Q: What surface does the binder cover on the core-binding (CB) domain-containing protein from Actinocatenispora sera?

A: A mostly helical patch, where charged and polar side chains surround a tyrosine, with a valine and a leucine nearby. All structures and outcomes here are computed predictions, and none comes from an assay.

Q: The target, possibly one domain of the full protein, is: MFRDYAEQWMRGQTFDESTRESVEYRVRKHLYPMLGDRPLSKINPGLIRDWDRSLYDVLSASTRSVVFAHLRAILGAAVDDEKIVKNPCTARSVRQPRH

The starting minibinder, our first reference, is: MSLEEQLQATITAQFDLEDAFTAKFGDELGKMFKAGTLPANATPEQRAMLAKHKKLVARKRSLKRQIKAAQ

Folding the sequences together gives this model.
Amino acid sequence: MFRDYAEQWMRGQTFDESTRESVEYRVRKHLYPMLGDRPLSKINPGLIRDWDRSLYDVLSASTRSVVFAHLRAILGAAVDDEKIVKNPCTARSVRQPRH
Amino acid sequence: MSLEEQLQATITAQFDLEDAFTAKFGDELGKMFKAGTLPANATPEQRAMLAKHKKLVARKRSLKRQIKAAQ
């Protein structure tokens, strides 16, 4: 499940304490409600667009950009670990400009 | 509630407040807010939120010291 992989990924990072606090908060608060119980292979571009849309009226554009960057990093690591073949965050229909 | 649970709740409250402030008042003020300040023309609402943020940060630091001392 995405949640199990993301928790493992966060434990493996060499964050300083303040960075770890903010990353863990944002990952758990904003990724897990919609993505946490999904298998990594089932996180497709369509689901990411639905997830991004769910945050549009809740968070500022800059905060959404930070949360998206975390999702992209986690799924990029999943590609590196051969858990998935390609990072769905890089699909043209998903790519978001930084604000 | 345990010290660890209190710490986690305080961290959550801090970031919830930062995100709410940034969503309501924009990125420029949000960056200042996170750094612990506001411009001279800040509204009473904005100043009240900053005071709450400062208390949460101080509470977070205090809880970390208490947890470390208990180890």

Determine whether predicted binding rises after D19G in the binder.

A: No, it falls sharply. D19, in the binder's first helix, forms a salt bridge with target R26 and rests against target L59. Glycine holds neither contact, and it may also loosen the helix.

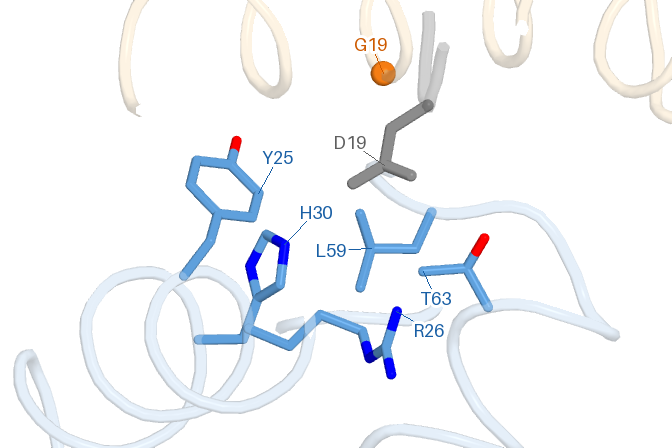
D19G near target Y25, R26, H30, L59 and T63, with the old side chain gray, the new one orange and target residues blue. These views use one predicted model apiece and draw its polar contacts as dashes; the text goes by what most predictions agree on, which may be fewer bonds.

Q: Should D27K be considered a gain-of-binding variant?

A: No, a large loss is predicted. D27, in the second helix, hydrogen-bonds to target S62, whereas lysine only grazes target S62 and H99. A short hydrogen-bond acceptor seems to suit that serine better than a long, positive side chain.

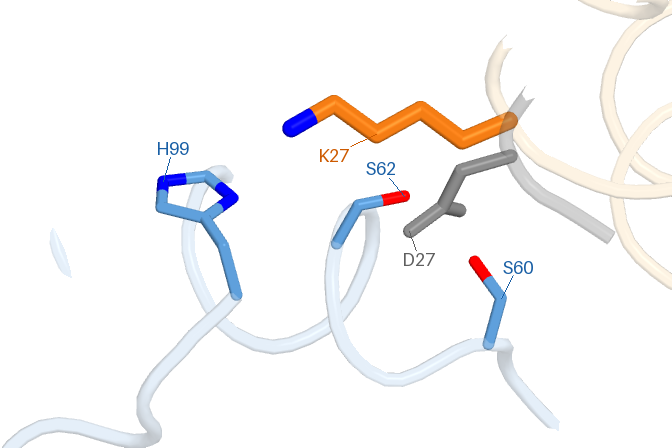
D27K with target S60, S62 and H99.

Q: F15W: keep or toss, binding-wise?

A: Toss; predicted binding worsens greatly. F15, in the first helix, lies against target E21, S22 and Y25. Tryptophan keeps S22 and Y25 but trades E21 for R26, so the larger ring may fit this spot poorly.

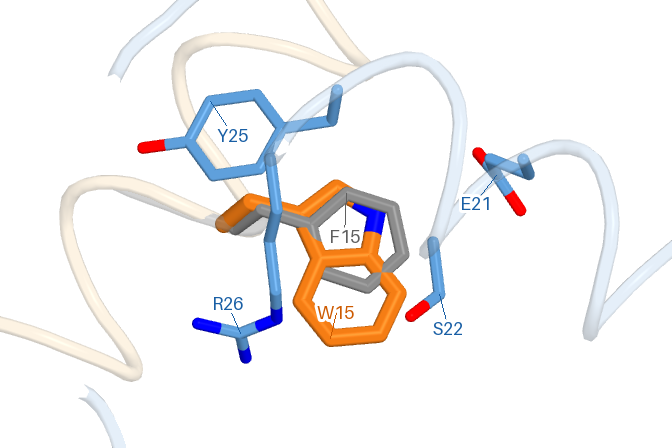
F15W with target E21, S22, Y25 and R26.

Q: What's the likely effect of A23L?

A: Likely a gain in binding. A23, in the first helix, only brushes target V58 and S60. Leucine reaches far enough to nestle against target V58 and L59, probably burying more nonpolar surface. The A23L variant becomes the reference.

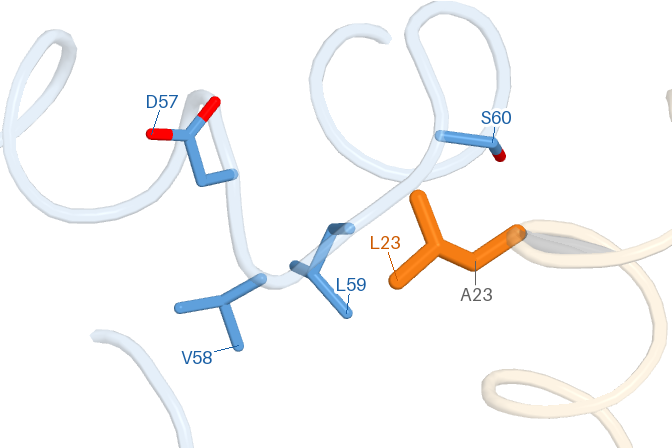
A23L with target D57, V58, L59 and S60.

Q: Determine whether predicted binding rises after N41D.

A: No, it stays about flat. Position 41 is in a binder loop, and neither side chain makes lasting contact with the target. The reference keeps N41.

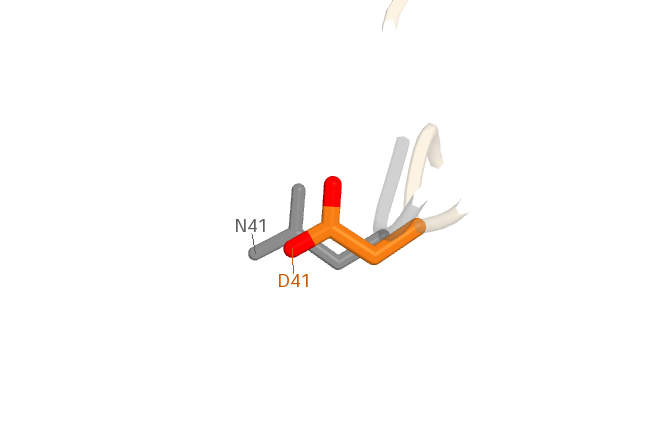
N41D, with no target residue close enough to draw.

Q: Should K34R be considered a gain-of-binding variant?

A: No, it is predicted to be neutral. K34, in the second helix, sits near the likewise positive target R26. Arginine has no stable target contact, but easing that possible repulsion brings no evident benefit, so K34 stays.

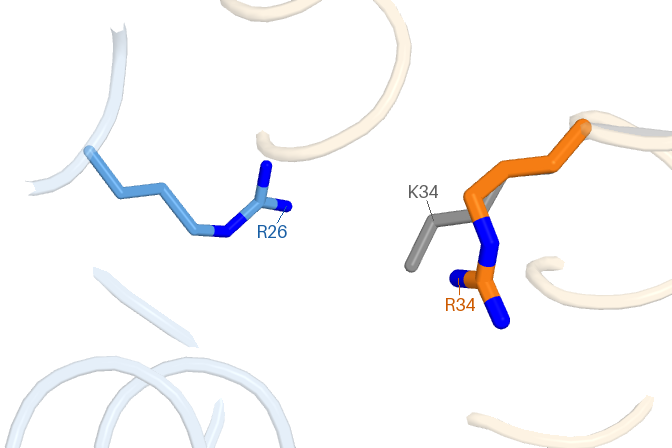
K34R with target R26.

Q: L23P: keep or toss, binding-wise?

A: Toss; modelled binding is much worse. Leucine's snug contact with target V58 and L59 shrinks to a glancing touch on those residues and S60. Proline also lacks a backbone amide hydrogen and may distort the helix.

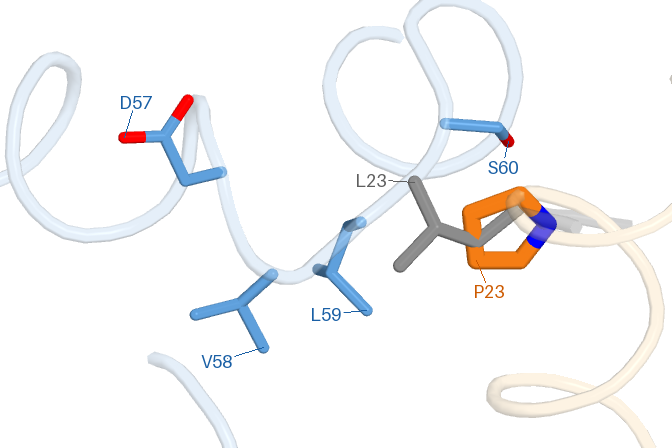
L23P with target D57, V58, L59 and S60.

Q: What's the likely effect of K60R?

A: Likely a large loss in binding. K60, in the third helix, both leans on target E21 and forms a salt bridge with it. Arginine keeps the bridge but loses the close packing, and binder K64 stops packing against target E17. Fit may matter as well as charge, though these changes seem small for such a drop.

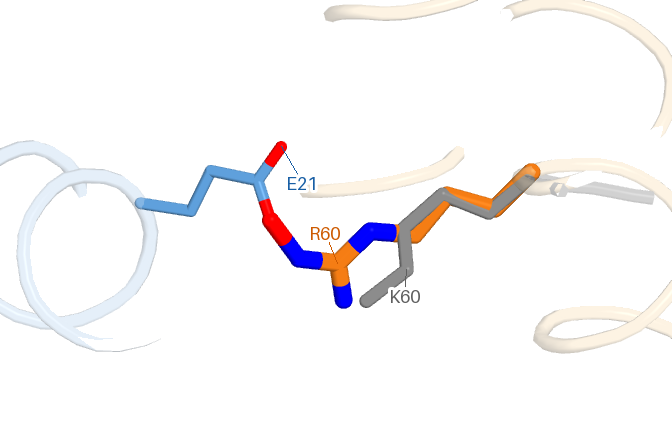
K60R with target E21.

Q: Determine whether predicted binding rises after T12I.

A: No, it hardly moves. T12, in the first helix, skims target Y25, and isoleucine settles more firmly against the ring. The contacts don't explain why this brings no gain, and T12 is retained.

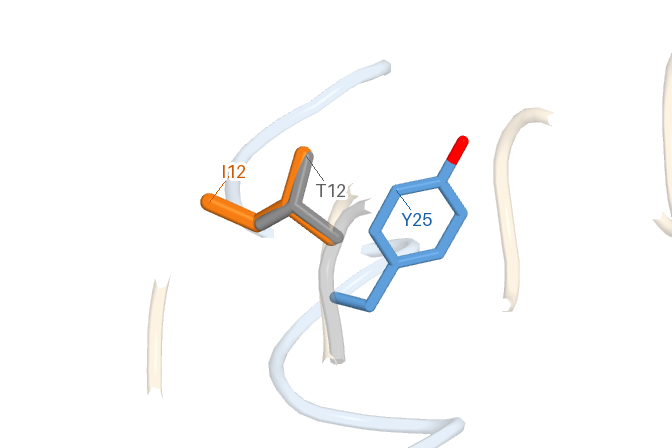
T12I with target Y25.

Q: Should F15E be considered a gain-of-binding variant?

A: No, it is predicted to lose heavily. The variant cannot be placed reliably on the target, so its contacts are unknown. Plausibly, it suffers from losing the ring that meets target E21, S22 and Y25, and from bringing a negative charge near E21.

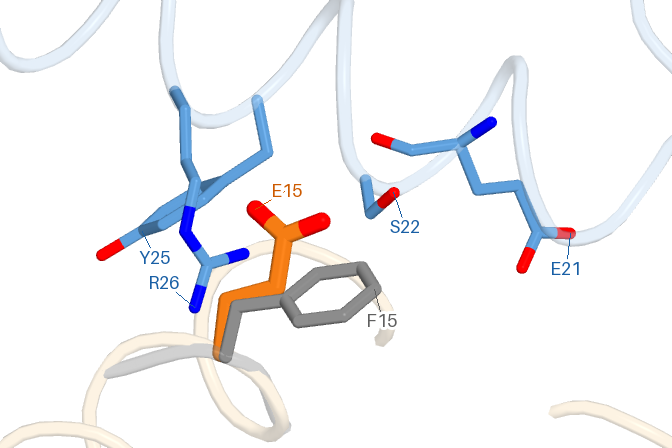
F15E laid onto the reference's pose, with target E21, S22, Y25 and R26.

Q: L23E: keep or toss, binding-wise?

A: Toss; expected binding drops steeply. Glutamate still meets target L59 but gives up V58. A charged group is probably a poor partner for the nonpolar pair that leucine covers.

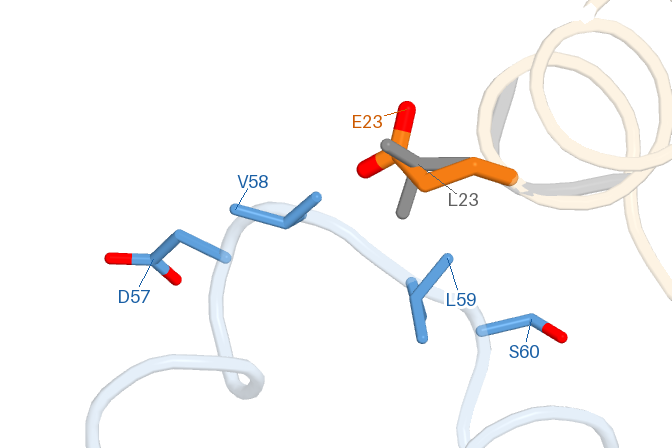
L23E with target D57, V58, L59 and S60.

Q: What's the likely effect of D19E?

A: Likely a gain in binding. Aspartate's salt bridge to target R26 disappears, as does binder K34's closeness to R26. Glutamate instead hydrogen-bonds to target Y25 and H30 and lies against both, as well as L59 and T63. One extra methylene seems to bring the acid within reach of better partners. The new reference is D19E/A23L.

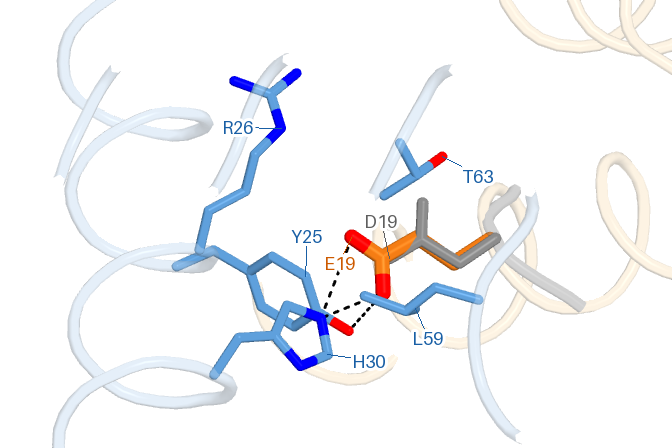
D19E with target Y25, R26, H30, L59 and T63.

Q: Determine whether predicted binding rises after F15W on this new reference.

A: No, it again falls sharply. This time tryptophan keeps phenylalanine's contacts with target E21, S22 and Y25 and adds a hydrogen bond to E21. The contacts don't account for the loss, though the ring's bulk remains a possible cause.

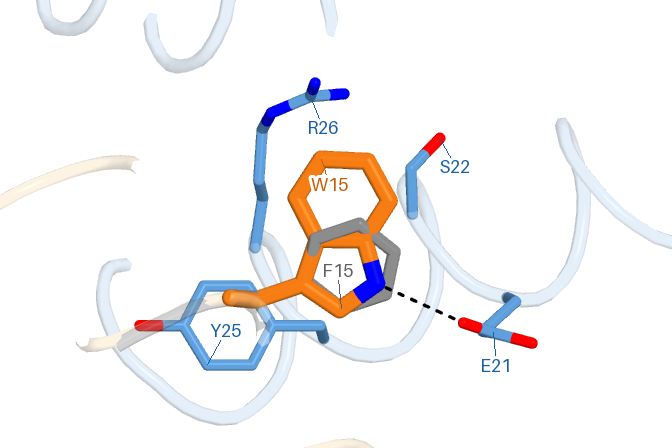
F15W with target E21, S22, Y25 and R26.

Q: Should F15V be considered a gain-of-binding variant?

A: No, the predicted loss is large. Valine touches target Y25 but no longer reaches E21 or S22, and it is a weak helix former. With tryptophan and glutamate also faring badly, the site appears to favor phenylalanine's particular size and shape.

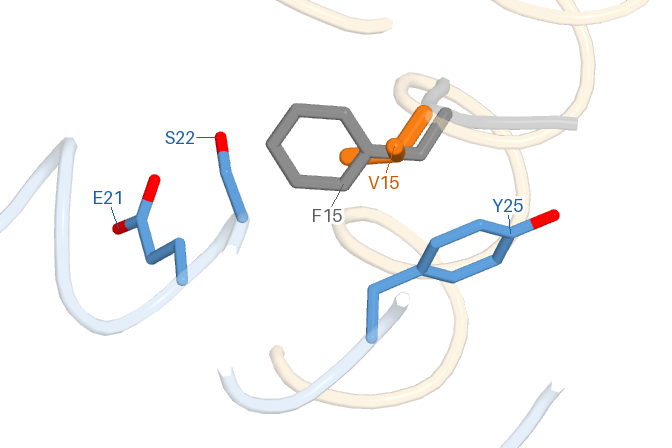
F15V with target E21, S22 and Y25.

Q: K60A: keep or toss, binding-wise?

A: Toss; predicted binding worsens. Alanine is short and uncharged, and both the salt bridge and the packing with target E21 vanish, which probably explains the decline.

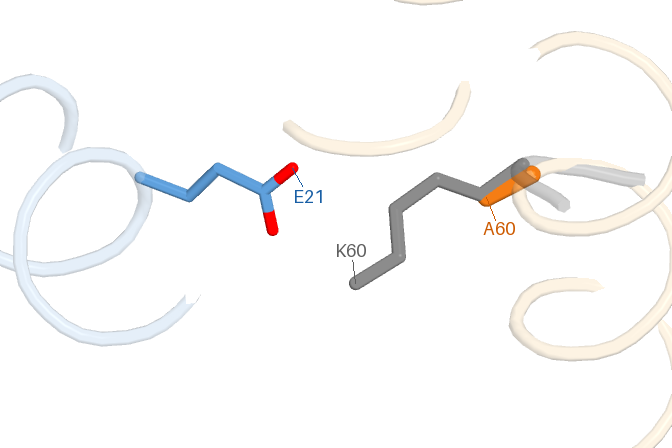
K60A with target E21.

Q: What's the likely effect of D16F?

A: Likely a large loss in binding. D16, in the first helix, sits against target Y25, hydrogen-bonds to it and forms a salt bridge with target K29. The variant's placement is too uncertain to read contacts from, but a phenyl ring cannot supply those polar side-chain interactions.

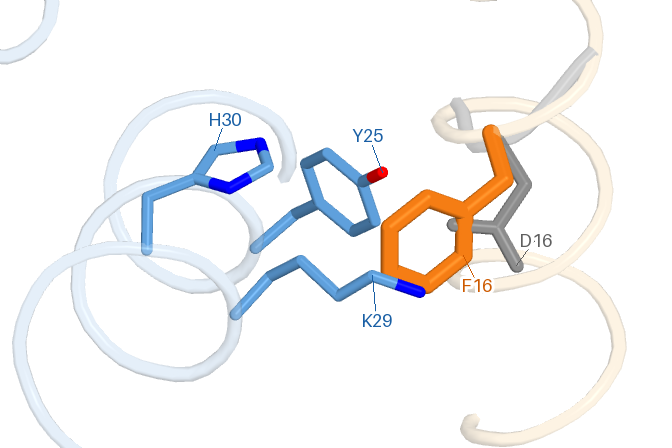
D16F laid onto the reference's pose, with target Y25, K29 and H30.

Q: Determine whether predicted binding rises after K60I.

A: No, it falls. Like alanine, isoleucine makes no lasting contact with target E21, so nonpolar bulk seems no substitute for lysine's reach and charge. Why arginine, on the earlier reference, costs more than either while keeping the salt bridge is unclear.

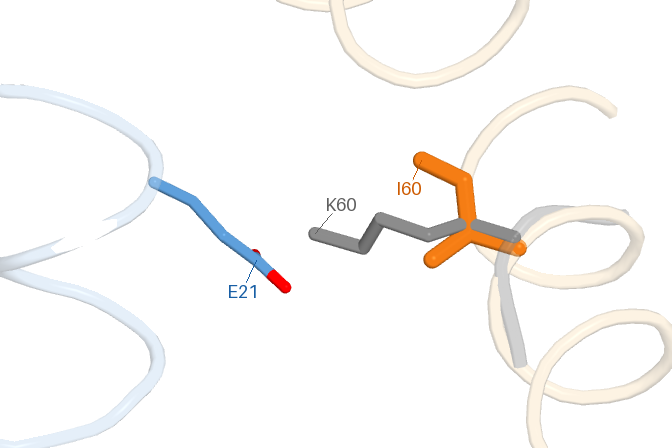
K60I with target E21.

Q: Which design comes out best overall?

A: D19E/A23L, which has a confidently modelled interface and is predicted to bind far better than the starting design.

Its sequence is: MSLEEQLQATITAQFDLEEAFTLKFGDELGKMFKAGTLPANATPEQRAMLAKHKKLVARKRSLKRQIKAAQ

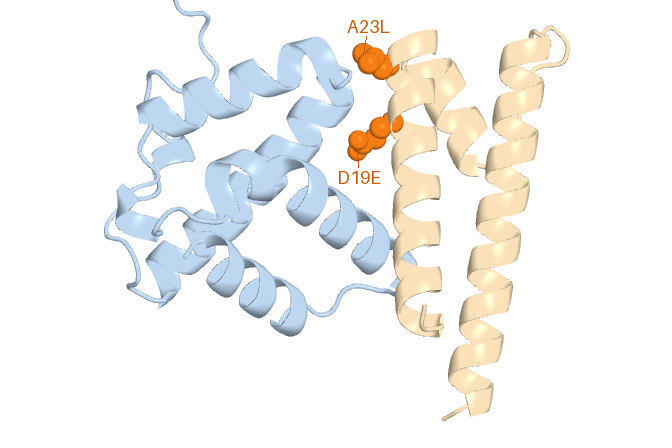
The final complex, with the target pale blue, the binder pale orange and the side chains changed from the start as orange spheres.

Q: What does this target want from a binder?

A: The predictions favor a first helix that matches each side chain to its own patch. That means phenylalanine at 15 across target E21, S22 and Y25, aspartate at 16 for target Y25 and K29, glutamate at 19 reaching target Y25 and H30, and leucine at 23 over target V58 and L59.

Around that core, they favor aspartate at 27 for target S62 and lysine at 60 for target E21. Binder I11 also contacts target E21, and binder K64 forms salt bridges with target E17 and E21, though neither is varied here. The edits at binder positions 12, 34 and 41 make little predicted difference.

The predictions argue against a larger, smaller or acidic side chain at 15, phenylalanine at 16, glycine at 19, proline or an acid at 23, and lysine at 27. They also disfavor replacing lysine at 60, whether with a nonpolar residue or with arginine.